Student: Our target is a DUF5615 domain-containing protein from Nitrososphaeria, or possibly one domain of it: MPHIIINSRFNFDLIHSEFKGRVIRSTLDEGCIFNFKESFQNVSKDTILINTITIEPEFSQNYFVQLIKKSNQITVRLYPTTDPKNKTPNVKRSLALIAKTILESDTNGGSFIVRTNLQQYLEEQM

The starting design is a 92-residue minibinder: MKKFKSAKEALKYALDLAMELVADADESEKIEKALGLKDFDFDDDDKYDLDKLLNDPKKMAAVIDALREVAKKRPDLKDLAEDVIAELKKHQ

Here is the predicted structure of the unmutated complex.
């Protein structure tokens, strides 16, 4: 399971504003496009789903990125699937983009990564 | 029924499925400690000695226990988790 766990008290409403119809062209993988179509938040405001499309020259994938807020932590993870082979490098990069948005939106600089198995994807876009 | 090319492939699926229970840093740390792995990535198995893990009976028992928890808590993954368990047991 691709995941990034962030220590943050960031307001989820800012995530809604960043990923409503946002299209990003990859600078690292020619012909790859990230389309963050829309986001949904539950009534308790502790979970967000981001409807995401990764478009590549030969194929595309449509999936949800799940954000889970628990105490001081936000988990950015791929919404659970039954086939790990669909967890491609560009799917992982979409999670890294979302995590970077959360980190950059904390202008006070108090947010940091607690744990991740996507460290290389966080670094390659810096 | 999922068929695997090797016990190593089944183990990679097992490790990825074990992370399905990850909700926060505490849950992630529990799974990684139980399996002797840190920051596991299904596509980058070069970082891990999977053959050593396959031949460690204590850690393999922990892998199978984690898969049983996945099957219990995630009905949508139950069949895959059971197929992975069955393949890993052939290696034992």
């Amino acid at each position: 399971m691709p995941h990034i766990i962030i220590n943050s008290r960031f307001n989820f409403d800012l995530i809604h504003s960043e990923f409503k119809g946002r299209v990003i062209r990859s600078t690292l993988d020619e012909g790859c496009i990230f389309n963050f179509k829309e986001s949904f938040q539950n009534v308790s405001k502790d979970t967000i789903l981001i409807n995401t499309i990764t478009i590549e020259p030969e194929f595309s994938q449509n999936y949800f990125v799940q954000l889970i807020k628990k105490s001081n932590q936000i988990t950015v993870r791929l919404y659970p699937t039954t086939d790990p082979k669909n967890k491609t490098p560009n799917v992982k990069r979409s999670l890294a983009l979302i995590a970077k948005t959360i980190l950059e939106s904390d202008t006070n600089g108090g947010s940091f990564i607690v744990r991740t198995n996507l460290q290389q994807y966080l670094e390659e876009q810096m | 029924m999922k068929k695997f090319k090797s016990a190593k492939e089944a183990l990679k699926y097992a490790l990825d499925l074990a992370m399905e229970l990850v909700a926060d840093a505490d849950e992630s740390e529990k799974i990684e400690k139980a399996l002797g792995l840190k920051d596991f990535d299904f596509d980058d198995d070069d970082k891990y000695d999977l053959d050593k893990l396959l031949n460690d009976p204590k850690k393999m028992a922990a892998v199978i226990d984690a898969l049983r928890e996945v099957a219990k808590k995630r009905p949508d993954l139950k069949d895959l988790a059971e197929d992975v368990i069955a393949e890993l047991k052939k290696h034992q």

How does it sit?

Tutor: The structures and binding outcomes here are all computed, and none is measured. The binder's first helix lies against target Met1, Pro80 and Pro84. The following loop forms backbone hydrogen bonds to target Thr75 and Arg77, and the second helix meets target Ile5 and Arg115. Several acidic binder side chains pair with target lysines.

Student: What about A25M with D41F? Binder Ala25 rests on target Ile5 and Arg115, and Asp41 forms a salt bridge with target Lys92.

Tutor: The pair is predicted to weaken binding, and no reliable pose emerges. Methionine may crowd the site, or the lost charge pair may matter.

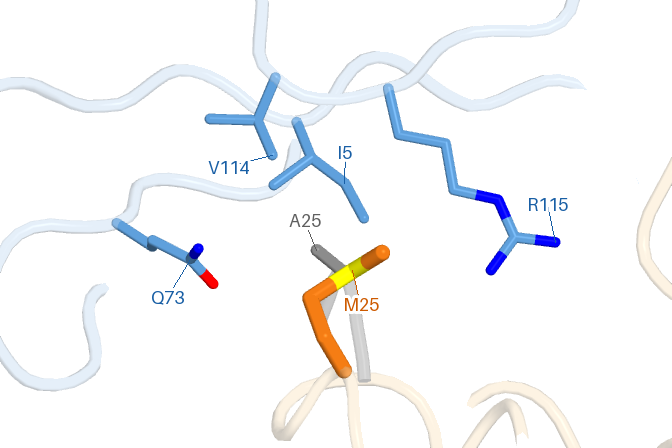
A25M near target Ile5, Val114 and Arg115, with the old side chain gray, the new one orange and the target's residues blue. Only one of the repeated predictions is pictured each time, with dashes for its possible hydrogen bonds; some don't hold up in repeat predictions, and the text doesn't count them.

Student: And E9K with V22I? Binder Glu9 pairs with target Lys85, while Val22's backbone bonds to target Arg77.

Tutor: This variant is inferior by the score, and its placement is uncertain. Lysine could turn attraction to target Lys85 into repulsion, though isoleucine may contribute too.

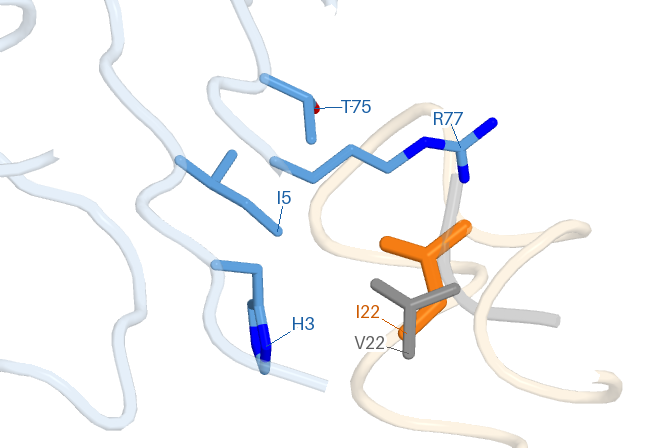
V22I beside target Thr75 and Arg77.

Student: Consider D16L and E20D. Binder Asp16 and Glu20 both pair with target Lys87 and contact Met1; Glu20's backbone also bonds to target Arg77.

Tutor: They are predicted to impair binding, leaving no dependable pose. Removing one acid and shortening the other plausibly undoes that polar network.

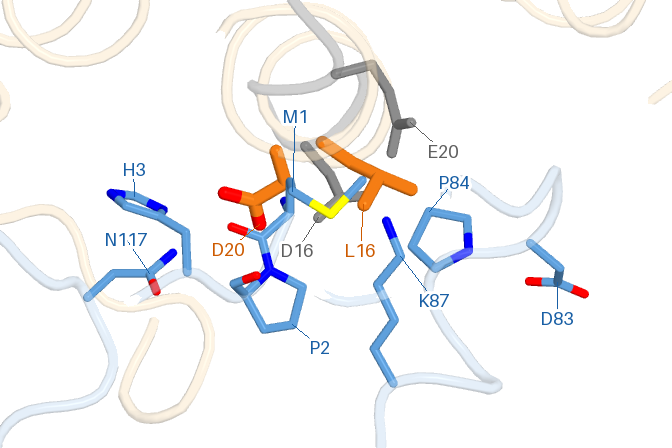
D16L and E20D laid onto the earlier pose, near target Met1, Pro84 and Lys87.

Student: How about A25L with D43Y? Binder Ala25 lies on target Ile5 and Arg115, and Asp43 pairs with target Lys92.

Tutor: The variant is inferior by the score and cannot be placed with confidence. Added bulk again accompanies a lost acid, so either could be responsible.

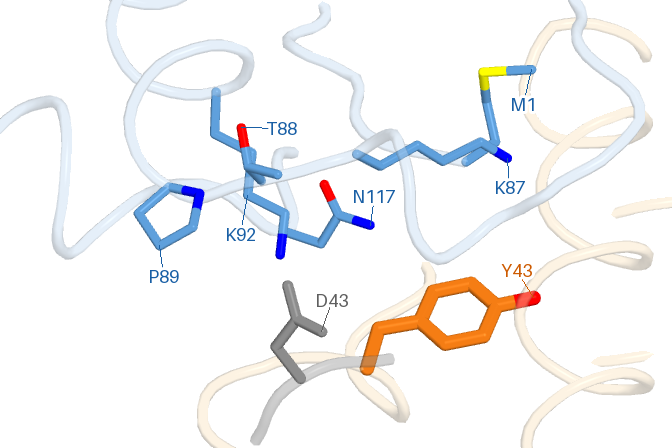
D43Y laid onto the earlier pose, near target Lys87 and Lys92.

Student: What do M19S and A23T do? Binder Met19 grazes target Met1, His3 and Arg77, and Ala23's backbone bonds to target Thr75.

Tutor: Predicted binding is about level, so neither is kept. Serine bonds to target Met1's backbone, and threonine keeps the Thr75 bond while adding contact with target Ile68. Binder Glu20 loses its bridge to target Lys87, perhaps offsetting those gains.

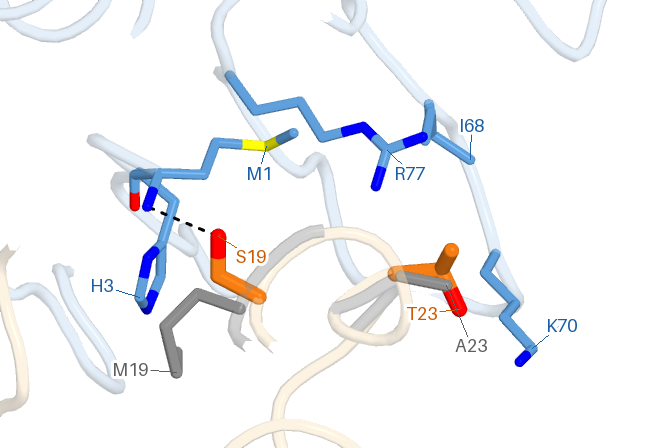
A23T and M19S with target Met1, Ile68 and Arg77.

Student: Take Y13Q with V22R. Binder Tyr13 covers target Pro84 and Lys85, and Val22 has its backbone bond to target Arg77.

Tutor: These mutations are predicted to weaken binding, with no trustworthy pose. Glutamine gives up an aromatic ring suited to lying on proline, and arginine brings positive charge near target Arg77. Either might hurt.

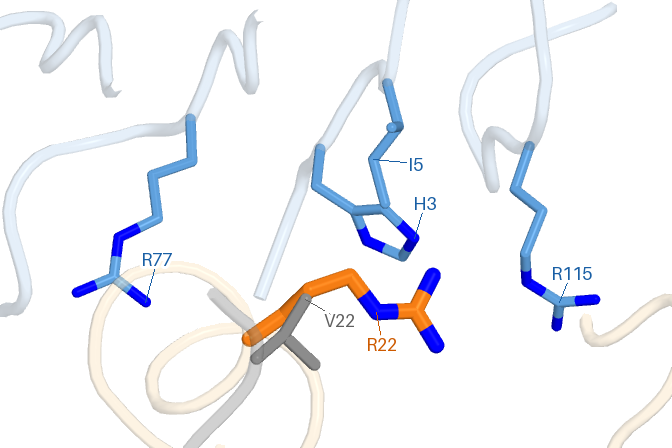
V22R laid onto the earlier pose, near target Arg77 and Arg115.

Student: What about E32D alone? Binder Glu32 forms a salt bridge with target Arg115.

Tutor: It is predicted to improve binding and becomes the running best. The shorter aspartate hardly reaches Arg115, so the local contact does not explain the gain. Adjustments elsewhere might: binder Lys2 now pairs with target Asp83, and Glu20 trades its Lys87 bridge for a hydrogen bond to target Thr81.

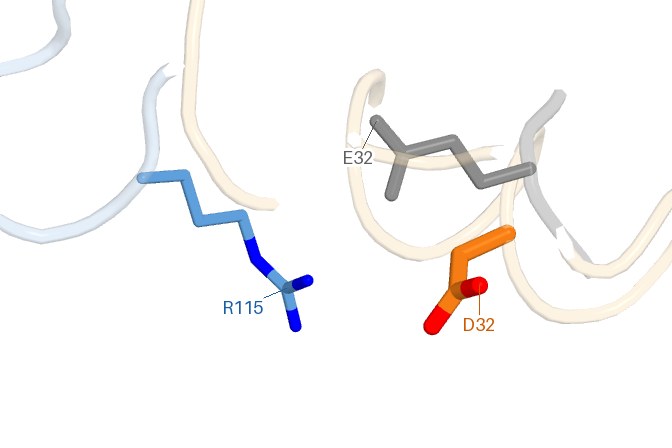
E32D beside target Arg115.

Student: And E20P? Binder Glu20 contacts target Met1 and Thr81, and its backbone bonds to target Arg77.

Tutor: It is far inferior by the score, and no credible pose remains. Proline removes the acid and lacks a backbone amide hydrogen, so it probably distorts the helix where it meets the target.

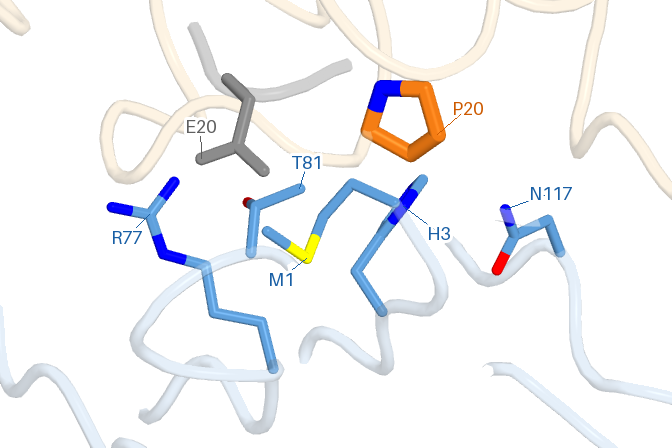
E20P laid onto the earlier pose, near target Met1, Arg77 and Thr81.

Student: How do S28L and I31L fare? Binder Ser28 now only brushes target His3, Ile5 and Arg115, while Ile31 has no lasting target contact.

Tutor: Together they are predicted to strengthen binding greatly, giving a new running best. Leu28 nestles against all three target residues, and the pose shifts, bringing binder Met19 onto target His3. A larger nonpolar side chain probably fills space that serine leaves empty. Leu31 still has no steady contact, but it could contribute through the binder's own packing.

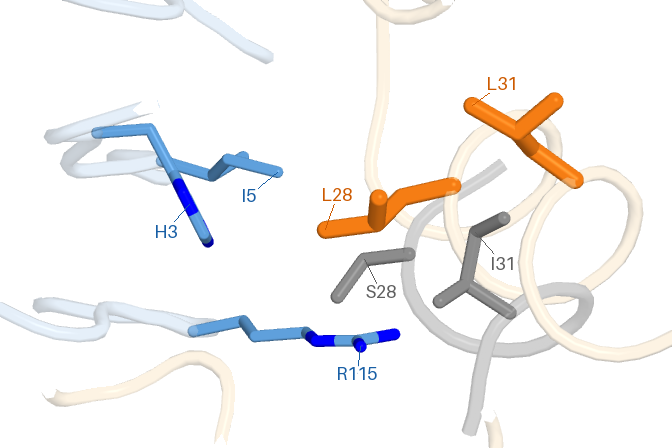
S28L and I31L with target His3, Ile5 and Arg115.

Student: What of D16V with L28A? Binder Asp16 bonds to target Met1's backbone and pairs with Lys87, and Leu28 sits on target His3, Ile5 and Arg115.

Tutor: Predicted binding is much weaker, and the pose becomes unreliable. Valine cannot make aspartate's polar contacts, and alanine has little reach, so both sites may suffer.

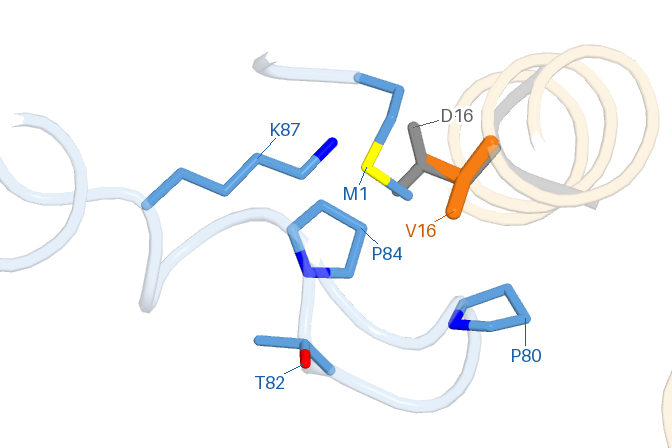
D16V laid onto the earlier pose, near target Met1, Pro84 and Lys87.

Student: Consider K12E and A23G. Binder Lys12 leans on target Pro84, while Ala23 touches target Lys70 and bonds to Thr75 through its backbone.

Tutor: This variant is superior by the score and takes over as the running best. Glu12 still leans on Pro84, while Gly23 only skims the target, and binder Asp24 loses its bridge to target Lys70. The contacts offer no clear reason. An acid may suit the region of target Lys85 and Lys87, or glycine may relax the loop.

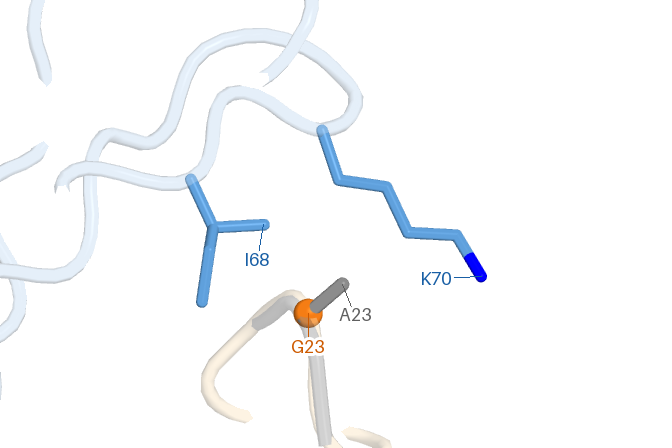
A23G beside target Ile68 and Lys70.

Student: And L77Y with L80N? These leucines in the binder's fifth helix rest on target Pro80 and Thr81, respectively.

Tutor: The pair is predicted to impair binding. Tyrosine contacts both residues and hydrogen-bonds to target Tyr79, but asparagine scarcely meets Thr81, and binder Tyr13 leaves target Pro84. The lost nonpolar packing may outweigh the new bond.

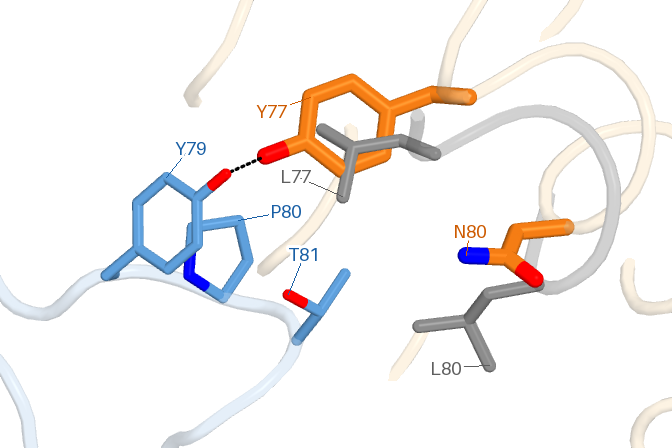
L77Y and L80N with target Tyr79, Pro80 and Thr81.

Student: What happens with K5A and E29P? Binder Lys5 is near the like charge of target Lys85, and Glu29 just grazes target Arg115.

Tutor: The result is inferior by the score. Neither new residue holds a target contact, binder Leu28 loses target Ile5, and Asp32 loses a bridge to target Arg115 that has formed in the running best. Proline may disturb the second helix enough to outweigh any relief of repulsion.

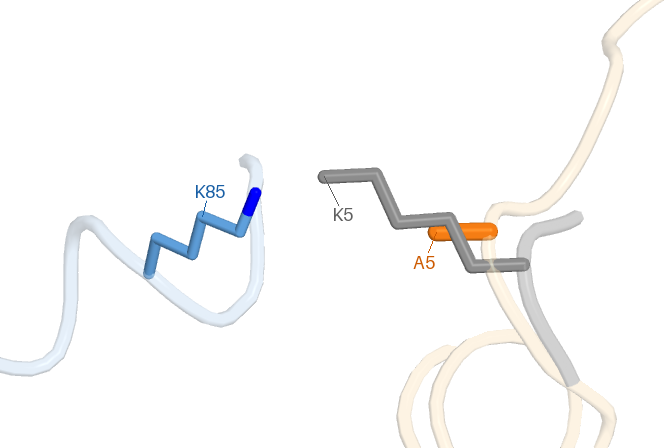
K5A near target Lys85.

Student: How about V22I with F42L? Binder Val22 bonds through its backbone to target Arg77, and Phe42 lightly touches target Met1.

Tutor: They are predicted to weaken binding. Isoleucine keeps the backbone bond, while Leu42 has no stable contact. Binder Leu28 again slips off target Ile5, suggesting that one or both mutations alter how the binder seats.

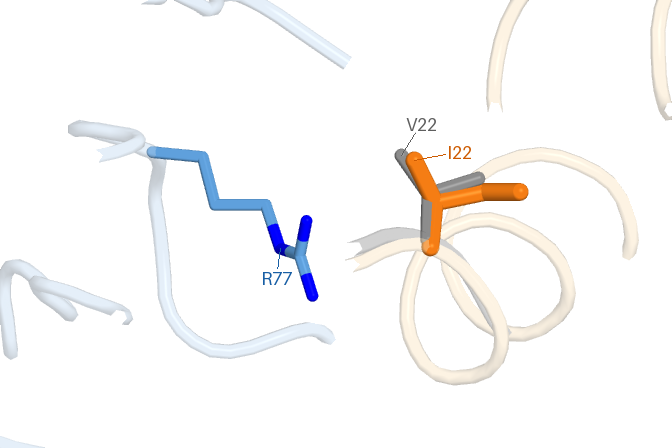
V22I beside target Arg77.

Student: What about D16T with L28G? Binder Asp16 holds target Met1 and Lys87, and Leu28 covers target His3, Ile5 and Arg115.

Tutor: That is far inferior by the score, with no convincing pose. Threonine is polar but cannot form a salt bridge, while glycine removes the packing side chain and tends to loosen helices. Their effects cannot be separated here.

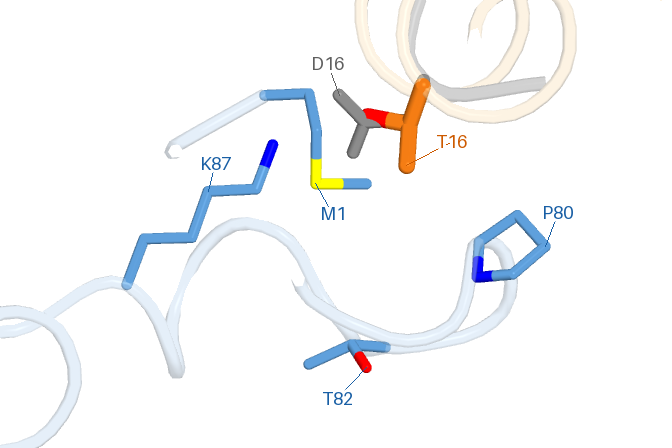
D16T laid onto the earlier pose, near target Met1 and Lys87.

Student: And L28F with D43G? Binder Leu28 has those same contacts, while Asp43 no longer has a steady target partner.

Tutor: The score is essentially unchanged, so the running best stays. Phenylalanine also covers target His3, Ile5 and Arg115, though binder Ala25 loses Ile5, and Gly43 merely brushes target Asn117. The patch seems to accept either large nonpolar side chain.

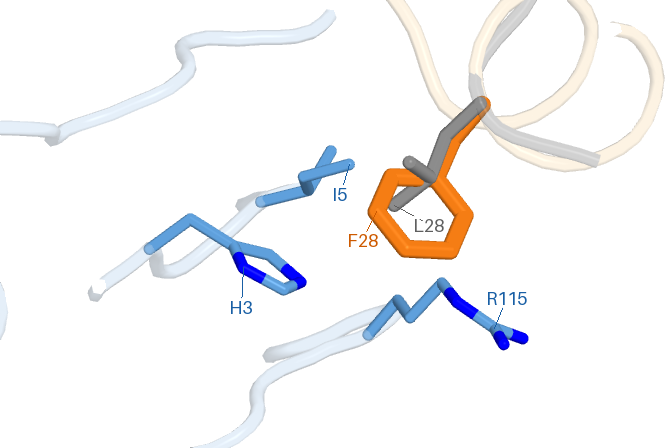
L28F against target His3, Ile5 and Arg115.

Student: What do A25N and D43E do? Binder Ala25 touches target Ile5 and bonds through its backbone to Gln73, while Asp43 is unengaged.

Tutor: Predicted binding stays about the same, and neither is carried forward. Asparagine keeps both contacts and adds target Val114 and Arg115, while glutamate reaches target Gln120. Binder position 25 apparently has some room in this pose, but extra contacts need not bring a gain.

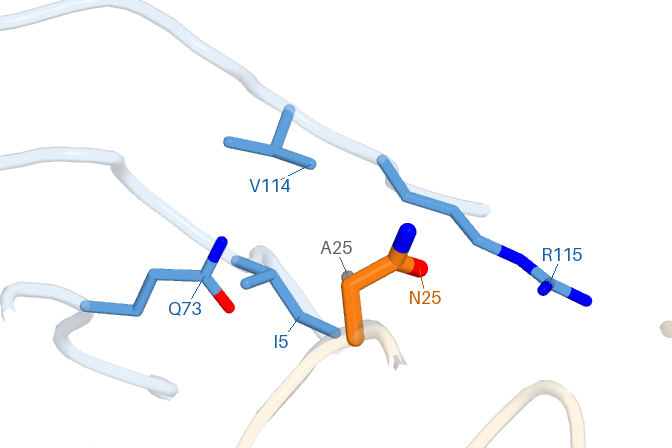
A25N with target Ile5, Gln73, Val114 and Arg115.

Student: Take E12K with L28G. Binder Glu12 lies on target Pro84, and Leu28 on target His3, Ile5 and Arg115.

Tutor: They are predicted to impair binding severely, and no reliable pose is found. Earlier designs sit well with Lys12, so losing Leu28 is the likelier main cause, though lysine may add to it.

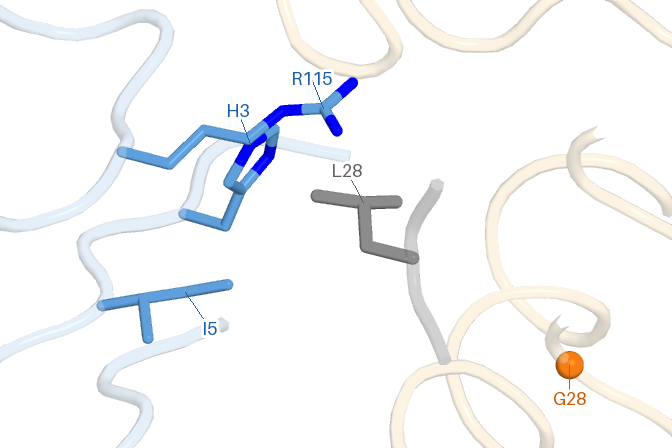
L28G laid onto the earlier pose, near target His3, Ile5 and Arg115.

Student: Which design is best overall?

Tutor: The one carrying K12E, A23G, S28L, I31L and E32D. It is far superior to the start by the score, and its interface is predicted with confidence.

Its sequence is: MKKFKSAKEALEYALDLAMELVGDADELEKLDKALGLKDFDFDDDDKYDLDKLLNDPKKMAAVIDALREVAKKRPDLKDLAEDVIAELKKHQ

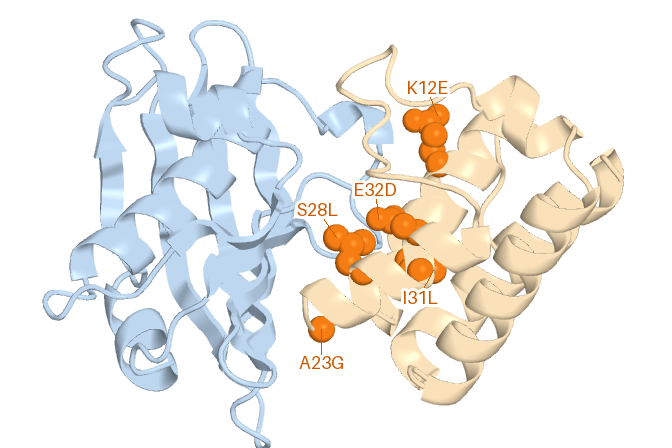
The whole final complex, with the target pale blue, the binder pale orange and side chains that differ from the start as orange spheres.

Student: So what does this target want from a binder?

Tutor: The predictions favor leucine or phenylalanine at binder position 28, covering target His3, Ile5 and Arg115. They also favor acids facing the target's basic residues: binder Asp16 at Lys87, Glu20 at Arg77, Glu27 at Lys70 and Asp32 at Arg115. Binder Met19 and Val22 anchor the backbone to target Arg77. Along the target's Pro80 to Pro84 stretch, the preferred design uses binder Leu77, Leu80, Tyr13 and Glu12 for packing.

They disfavor proline at binder position 20 and probably 29, tiny side chains at 28, and removing the acid at 16. Most mutations come in pairs, so only the gain from E32D and the cost of E20P are established for single changes in these predictions.